The target is FAD assembly factor SdhE from Alphaproteobacteria.

Target sequence: MAGHMNRELLLKEVKYRASYRGTLELDNVCRSLLPHLESLDDAELAAIAELLQQGENHLMSWLVEGGDVPEEWQLQVGLVRHFFKNRDKAVA

Starting nanobody, numbered sequentially along the chain like the target: QVQLQESGGGLVQAGGSLRLSCAASGSIFSLSKMGWYRQAPGKQRELVAAIEIGSIPEYANSVKGRFTISRDNAANTVYLQMNSLKPEDTAVYYCNVHRLVGLRRTEDYWGQGTQVTVSS

Modelled complex:
């Protein structure tokens, strides 16, 4: 269970985990988070950090391959997919 | 917690339109699914429409093409535009927010409901 971290540490963790994935496909999807991290509150950042700690095979299935997403991860996966779908639009 | 305030219900003639609104307090709109359910007397509550970030809107078959759900993230508000209303749409309409409340737990929040009555 990820403990509560201060926002600076949460941002660093999410940036790291979003930037260093094991495949190009997953790396591209997760990097789509980077322009939006400052707009997320601490609870959202912590939830995304916890998602990004899940196994590489699970994240590939959920974020890249369109596999079934367990109920407990559906909202977080939906947010990542939203940023990826809209990655070529201007960040407001 | 999340508090929900519904508005926009009322009495309307068949073929008419209404717009329901639901404002949510304490928004985590990016990690929530917002929607509308309805319950007519003697029937089970049923999904009418729902919307979450990252997905296309979901509609009950009985309302497709007539109802439109939309979401204003800045105002933390969900809307239901109801056109071509029929007497069968008469029900209490409830706003629902399904949101993440921990790292991976979700909870549902419900409004008190707003009556929609469609006269023939």
């Amino acid at each position: 269970m990820a403990g509560h971290m201060n926002r600076e540490l949460l941002l660093k963790e999410v940036k790291y985990r979003a930037s260093y994935r094991g495949t190009l496909e997953l790396d591209n999807v997760c990097r789509s988070l980077l322009p939006h991290l400052e707009s997320l509150d601490d609870a959202e950042l912590a939830a995304i950090a916890e998602l990004l700690q899940q196994g590489e095979n699970h994240l590939m299935s959920w974020l890249v391959e369109g596999g079934d997403v367990p109920e407990e991860w559906q909202l977080q996966v939906g947010l990542v997919r939203h940023f990826f779908k809209n990655r070529d639009k201007a960040v407001a | 917690q999340v508090q929900l305030q519904e508005s926009g219900g009322g009495l309307v003639q068949a073929g008419g339109s209404l717009r329901l609104s639901c404002a949510a307090s304490g928004s985590i709109f990016s990690l929530s699914k917002m929607g509308w359910y309805r319950q007519a007397p003697g029937k089970q509550r049923e999904l009418v429409a729902a919307i979450e970030i990252g997905s296309i809107p979901e509609y009950a078959n009985s309302v497709k093409g007539r109802f439109t759900i939309s979401r204003d993230n800045a105002a933390n508000t969900v809307y239901l535009q109801m056109n071509s209303l029929k007497p069968e749409d008469t029900a209490v309409y409830y706003c629902n927010v399904h949101r993440l409340v921990g790292l991976r737990r979700t909870e549902d929040y419900w409004g008190q409901g707003t009556q929609v009555t469609v006269s023939s």

Structures and effects on binding alike are computed, so they are plausible estimates rather than measurements.

## Mutant 1: positions 30, 31, 32 and 104

Together, the binder replacements Ser30Asp, Leu31Ile, Ser32Thr and Arg104Trp are predicted to weaken binding sharply relative to the starting design, which remains the baseline. The mutant has no reliable pose. Ser30 hydrogen-bonds to target Glu44, which an aspartate could repel, and tryptophan cannot keep Arg104's salt bridges to target Glu50 and Glu72. Both are plausible costs, but neither is tested alone here.

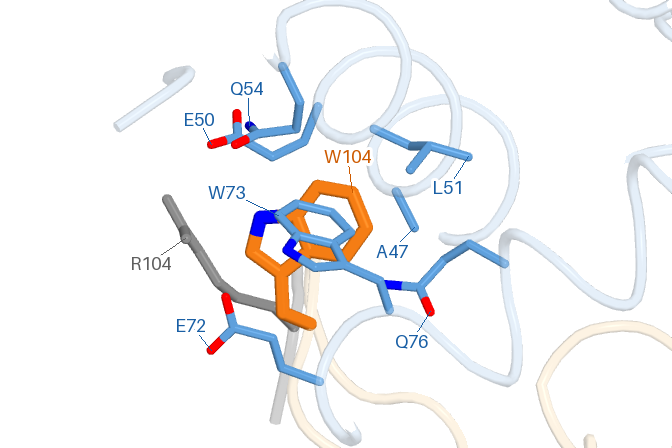
Arg104Trp laid onto the earlier pose near target Glu50, Glu72 and Trp73, with the old side chain gray, the new one orange and target residues blue. These views use one predicted model apiece and draw its polar contacts as dashes; the description keeps to bonds found in a majority of the models.

## Mutant 2: positions 30, 56, 98 and 103

With Ser30Arg, Ile56Thr, His98Arg and Leu103Pro, the nanobody is expected to be a much stronger binder. In CDR1, Ser30 reached target Glu44 and Leu79. The longer Arg30 also hydrogen-bonds to target Ser39 and the backbone of Ala92, while its own backbone and that of binder Leu31 bond to Glu44.

In CDR3, Pro103 keeps Leu103's contact with target Ala46 but gives up Glu50 and a backbone hydrogen bond to Gln76. Binder Thr56 makes no lasting contact, and Arg98 only grazes the target. Credit cannot be divided yet, and all four replacements enter the baseline.

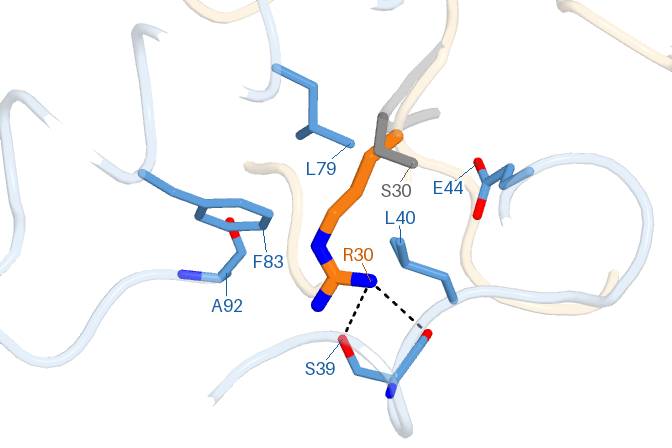
Ser30Arg with target Ser39, Glu44, Leu79 and Ala92.

## Mutant 3: positions 30, 31, 103 and 104

Combining Arg30Leu, Leu31Arg, Pro103Met and Arg104Lys ranks far below the baseline. No dependable pose emerges, so any explanation is tentative. Leucine cannot make Arg30's side-chain hydrogen bonds, and arginine puts a charge where binder Leu31 rests against the nonpolar target residues Leu75 and Leu79.

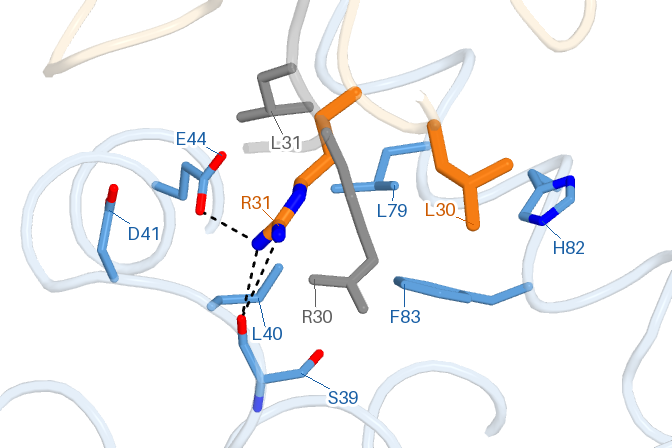
Leu31Arg and Arg30Leu near target Ser39, Glu44 and Leu79.

## Mutant 4: position 54

Gly54Ala is predicted to weaken binding greatly. The CDR2 glycine only brushes target Gly78 and His82, whereas alanine presses against them. Binder Arg98 gains a salt bridge to target Glu71, but Arg30 and Asn73 stop packing on target Ala92, and Leu31 loses its backbone bond to Glu44. Even a methyl group may be enough to shift the binder, or the loop may need glycine's backbone freedom. Gly54 stays.

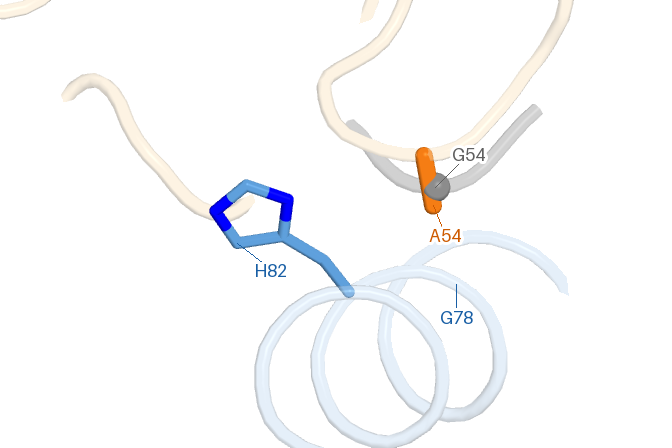
Gly54Ala beside target Gly78 and His82.

## Mutant 5: position 32

Ser32Gly ranks lower than the baseline and is dropped. Serine and glycine both make only marginal contact with target Leu75, so local contacts do not explain the result. Elsewhere, binder Asn73 loses its packing on target Ala92, and Arg104 its packing on Glu72. A more flexible CDR1 is one possible cause.

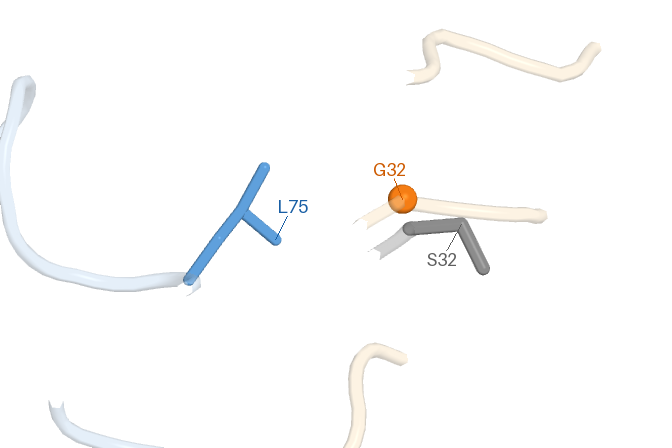
Ser32Gly next to target Leu75.

## Mutant 6: position 31

The Leu31Ile mutant is expected to be a weaker binder. Isoleucine still meets target Glu44, Leu75 and Leu79 but misses Gln76. Binder Arg30 trades its backbone bond to Glu44 for a salt bridge and loses its packing on Ala92, and new polar contacts from CDR3 do not compensate. Leucine, which branches farther from the backbone, seems to fit this surface better and is retained.

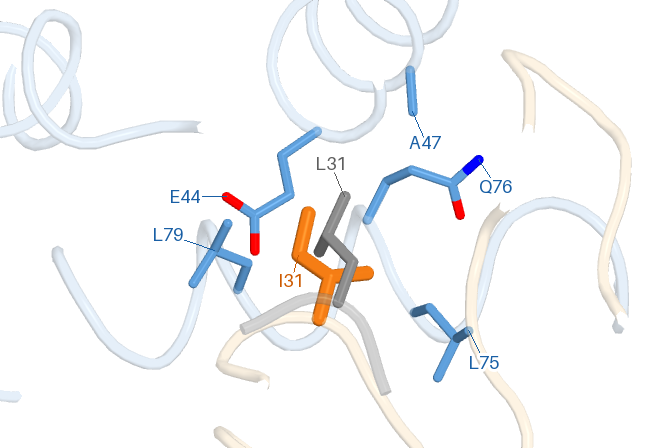
Leu31Ile among target Glu44, Leu75, Gln76 and Leu79.

## Mutant 7: positions 30, 56, 103 and 108

A large drop in predicted binding follows Arg30Ser, Thr56Val, Pro103Ala and Asp108Asn, leaving the baseline unchanged. The mutant cannot be placed on the target with confidence. Binder Thr56 and Asp108 have no stable contacts to lose, and Pro103 rests only on target Ala46. Losing Arg30's reach to target Ser39 and Ala92 is the leading suspect, although this combination cannot prove it.

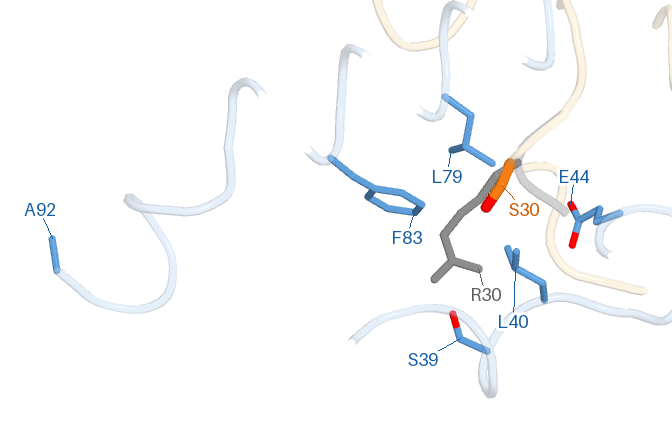
Arg30Ser near target Ser39, Glu44, Leu79 and Ala92.

## Mutant 8: position 52

Glu52Ile is predicted to strengthen binding and becomes part of the baseline. Both side chains lie against target Leu75, but isoleucine offers a hydrocarbon surface where glutamate brought a charge. That better match probably accounts for the gain, which comes even though binder Pro103 stops packing on target Ala46 and Arg104 on Glu72.

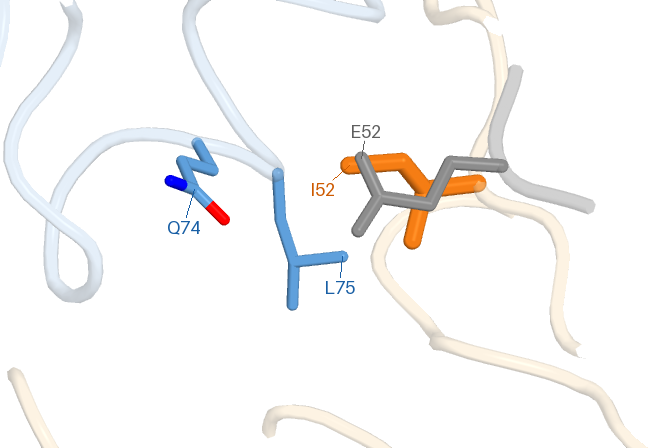
Glu52Ile beside target Gln74 and Leu75.

## Mutant 9: position 54

Now in the Ile52 background, Gly54Ala ranks far lower than the baseline. Alanine again packs against target His82, and binder Arg30 again loses its packing on Ala92. Binder Leu31 also leaves target Gln76, and Arg99 loses a salt bridge to Asp41, while Pro103 picks up contacts. The repeat supports the idea that this loop fits best without a side chain at 54.

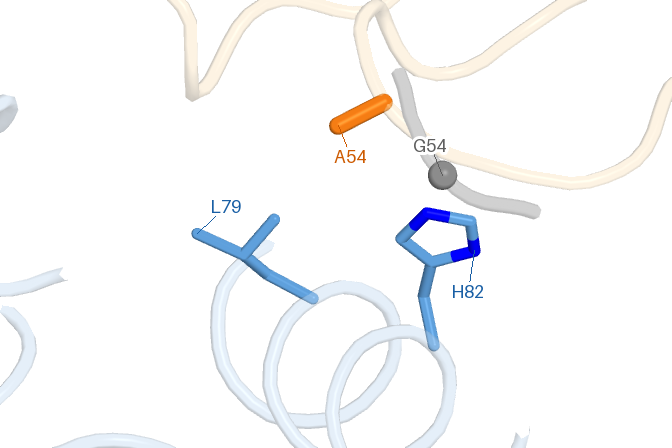
Gly54Ala near target Leu79 and His82, with the old binder laid onto the new pose.

## Mutant 10: positions 29, 52, 53 and 99

Phe29Met, Ile52Gln, Ile53Val and Arg99Ser give what is expected to be a far weaker binder, and none is kept. Gln52 adds hydrogen bonds to the target backbone at Gln74 and Leu75, and Met29 stays peripheral. The shorter Val53 holds target His82 but loses Leu79, while Ser99 cannot form the salt bridge to target Asp41. Binder Arg30 and Leu31 also lose their backbone bonds to Glu44. The new hydrogen bonds apparently cannot offset these combined losses.

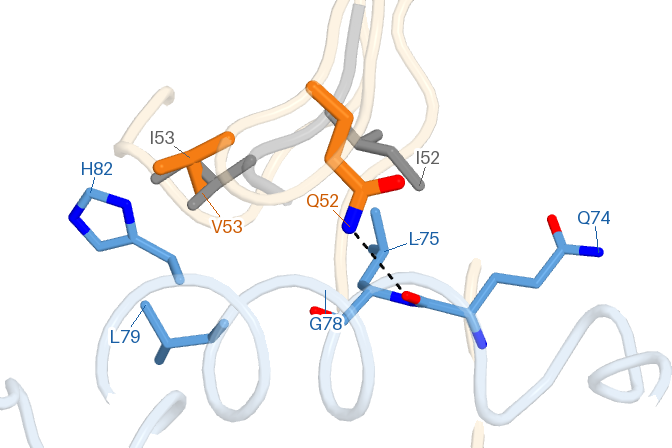
Ile52Gln and Ile53Val with target Gln74, Leu75, Leu79 and His82.

## Mutant 11: position 52

On its own, Ile52Asp is predicted to weaken binding severely. Isoleucine sits against target Leu75, whereas the short, charged aspartate scarcely reaches Gln74 or Leu75. As with the earlier glutamate, an acid seems poorly suited to this nonpolar spot, and aspartate gives up the packing too. The baseline keeps Ile52.

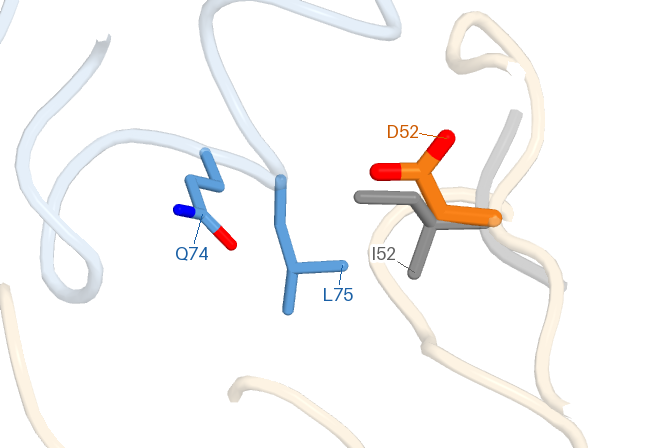
Ile52Asp beside target Gln74 and Leu75.

## Mutant 12: position 30

Reverting with Arg30Ser alone ranks far below the baseline. Serine retains contact with target Leu79 but loses Ser39, Glu44 and Ala92. Neighboring binder Leu31 loses its backbone bond to Glu44 and its packing on Gln76. Arginine therefore appears to anchor CDR1, and it probably contributed much of the gain in mutant 2. It stays.

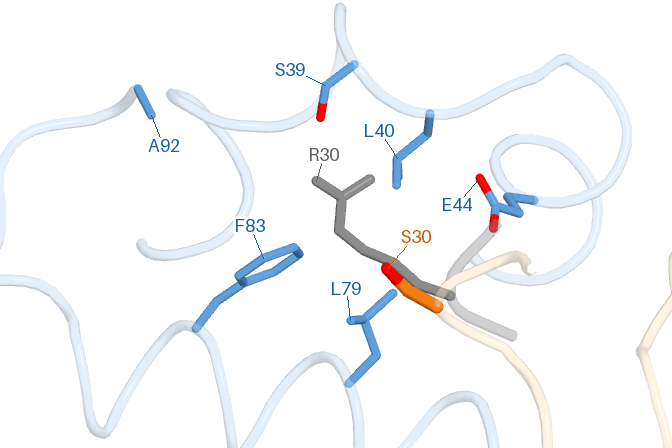
Arg30Ser with target Ser39, Glu44, Leu79 and Ala92.

## Mutant 13: position 100

Leu100Val is expected to make a stronger binder and is carried forward. Leucine touches target Ala47 and Leu75, while valine settles against Ala43 and Ala47. Binder Leu31 now reaches target Ile48, Arg30 hydrogen-bonds to the backbone of Ala92, and Pro103 regains Ala46. The smaller side chain may let the loops sit closer to this alanine-rich helix.

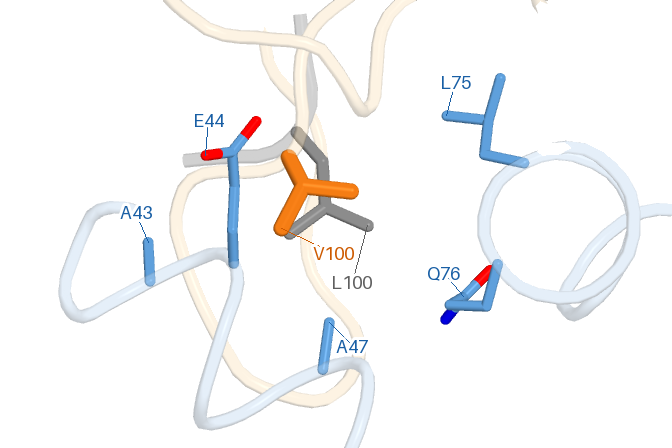
Leu100Val near target Ala43, Ala47 and Leu75.

## Mutant 14: positions 28, 52, 55 and 104

The set Ile28Asp, Ile52Tyr, Ser55Pro and Arg104Asn is predicted to weaken binding heavily and is discarded. Its pose is too uncertain to read. Asparagine cannot keep Arg104's salt bridge to target Glu50 and is probably too short to lie against Trp73. Tyrosine may also crowd target Leu75, and proline may distort CDR2, but these effects cannot be separated.

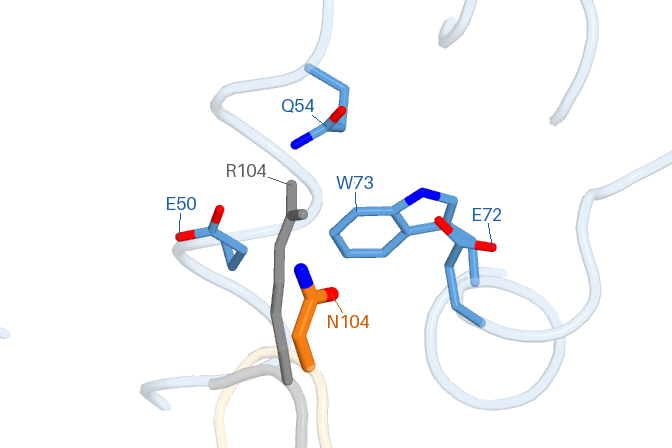
Arg104Asn near target Glu50, Glu72 and Trp73.

## Mutant 15: position 52

Ile52Val leaves predicted binding essentially unchanged, so the baseline retains isoleucine. Valine packs against target Leu75 as isoleucine does. A branched nonpolar side chain seems sufficient here, with isoleucine's extra carbon adding little.

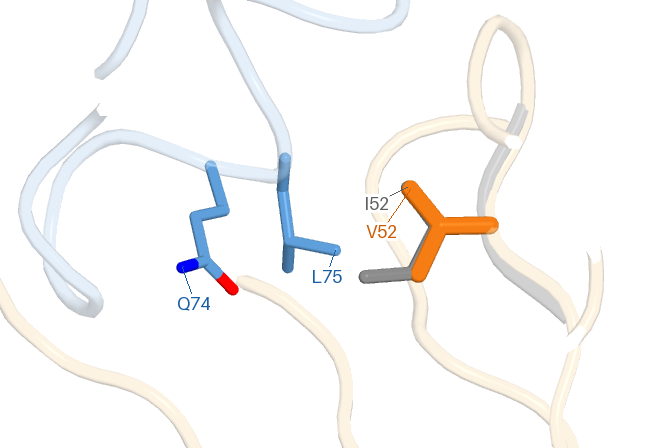
Ile52Val beside target Gln74 and Leu75.

## Mutant 16: positions 52, 53, 54 and 103

With Ile52Arg, Ile53Arg, Gly54Leu and Pro103Glu, the mutant ranks far lower and is not adopted. No credible pose is found. The arginines replace nonpolar contacts with target Leu75 and Leu79, leucine adds bulk where even alanine was disfavored, and glutamate could repel target Glu50. Any of these might contribute.

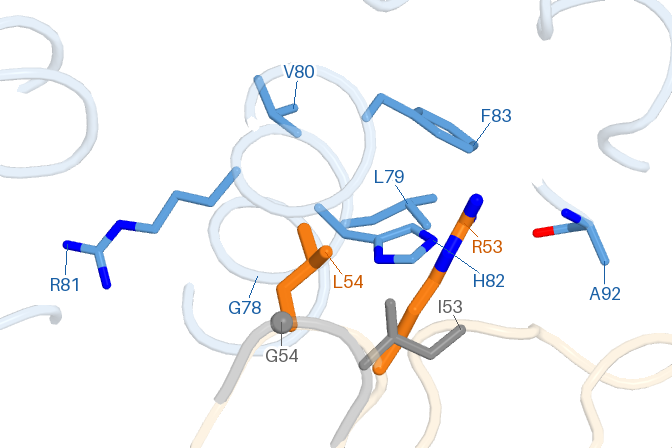
Ile53Arg and Gly54Leu laid onto the earlier pose near target Gly78, Leu79 and His82.

## Mutant 17: positions 29, 53, 103 and 106

Phe29Leu, Ile53Leu, Pro103Leu and Thr106Val are together expected to yield a much weaker binder, so the baseline stands. Leu53 keeps target His82 but loses Leu79, and Leu103 keeps Glu50 but loses Ala46. Leu29 and Val106 make no stable contact. Binder Arg30 also loses its hold on target Glu44 and Leu79, and Leu31 leaves Ile48. Shape seems to matter even among nonpolar residues, though no single replacement can be blamed.

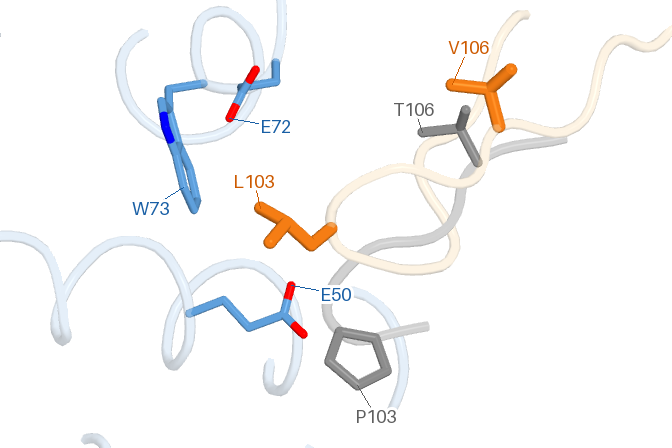
Pro103Leu and Thr106Val near target Glu50, Glu72 and Trp73, with the old binder laid onto the new pose.

## The resulting design

Mutant 13 is the best overall and ranks far above the start, with a confidently predicted interface. It carries Ser30Arg, Glu52Ile, Ile56Thr, His98Arg, Leu100Val and Leu103Pro.

Final sequence: QVQLQESGGGLVQAGGSLRLSCAASGSIFRLSKMGWYRQAPGKQRELVAAIIIGSTPEYANSVKGRFTISRDNAANTVYLQMNSLKPEDTAVYYCNVRRVVGPRRTEDYWGQGTQVTVSS

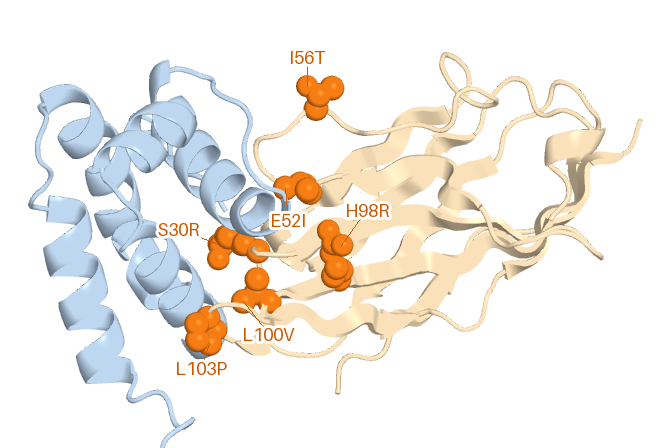
The whole final complex, with the target pale blue, the binder pale orange and side chains that differ from the start as orange spheres.

In CDR1, the predictions favor Arg30, which reaches target Ser39 and Ala92, and Leu31, which covers target Ile48, Leu75, Gln76 and Leu79. The backbones of both bond to target Glu44. In CDR2, they favor isoleucine or valine at 52 against target Leu75 and glycine at 54, with Ile53 resting on target Leu79 and His82.

In CDR3, they favor the compact Val100 against target Ala43 and Ala47. Binder Arg98, Arg99 and Arg104 pair with target Glu71, Asp41 and Glu50, and Pro103 rests on Ala46 and Glu50. These four and Ile53 were never changed alone, so their individual worth is less certain.

The predictions disfavor serine at 30, isoleucine at 31, glycine at 32, acids at 52 and even a small side chain at 54. Overall, they favor closely fitted nonpolar residues against the target's helices, with arginines reaching the surrounding polar and acidic groups.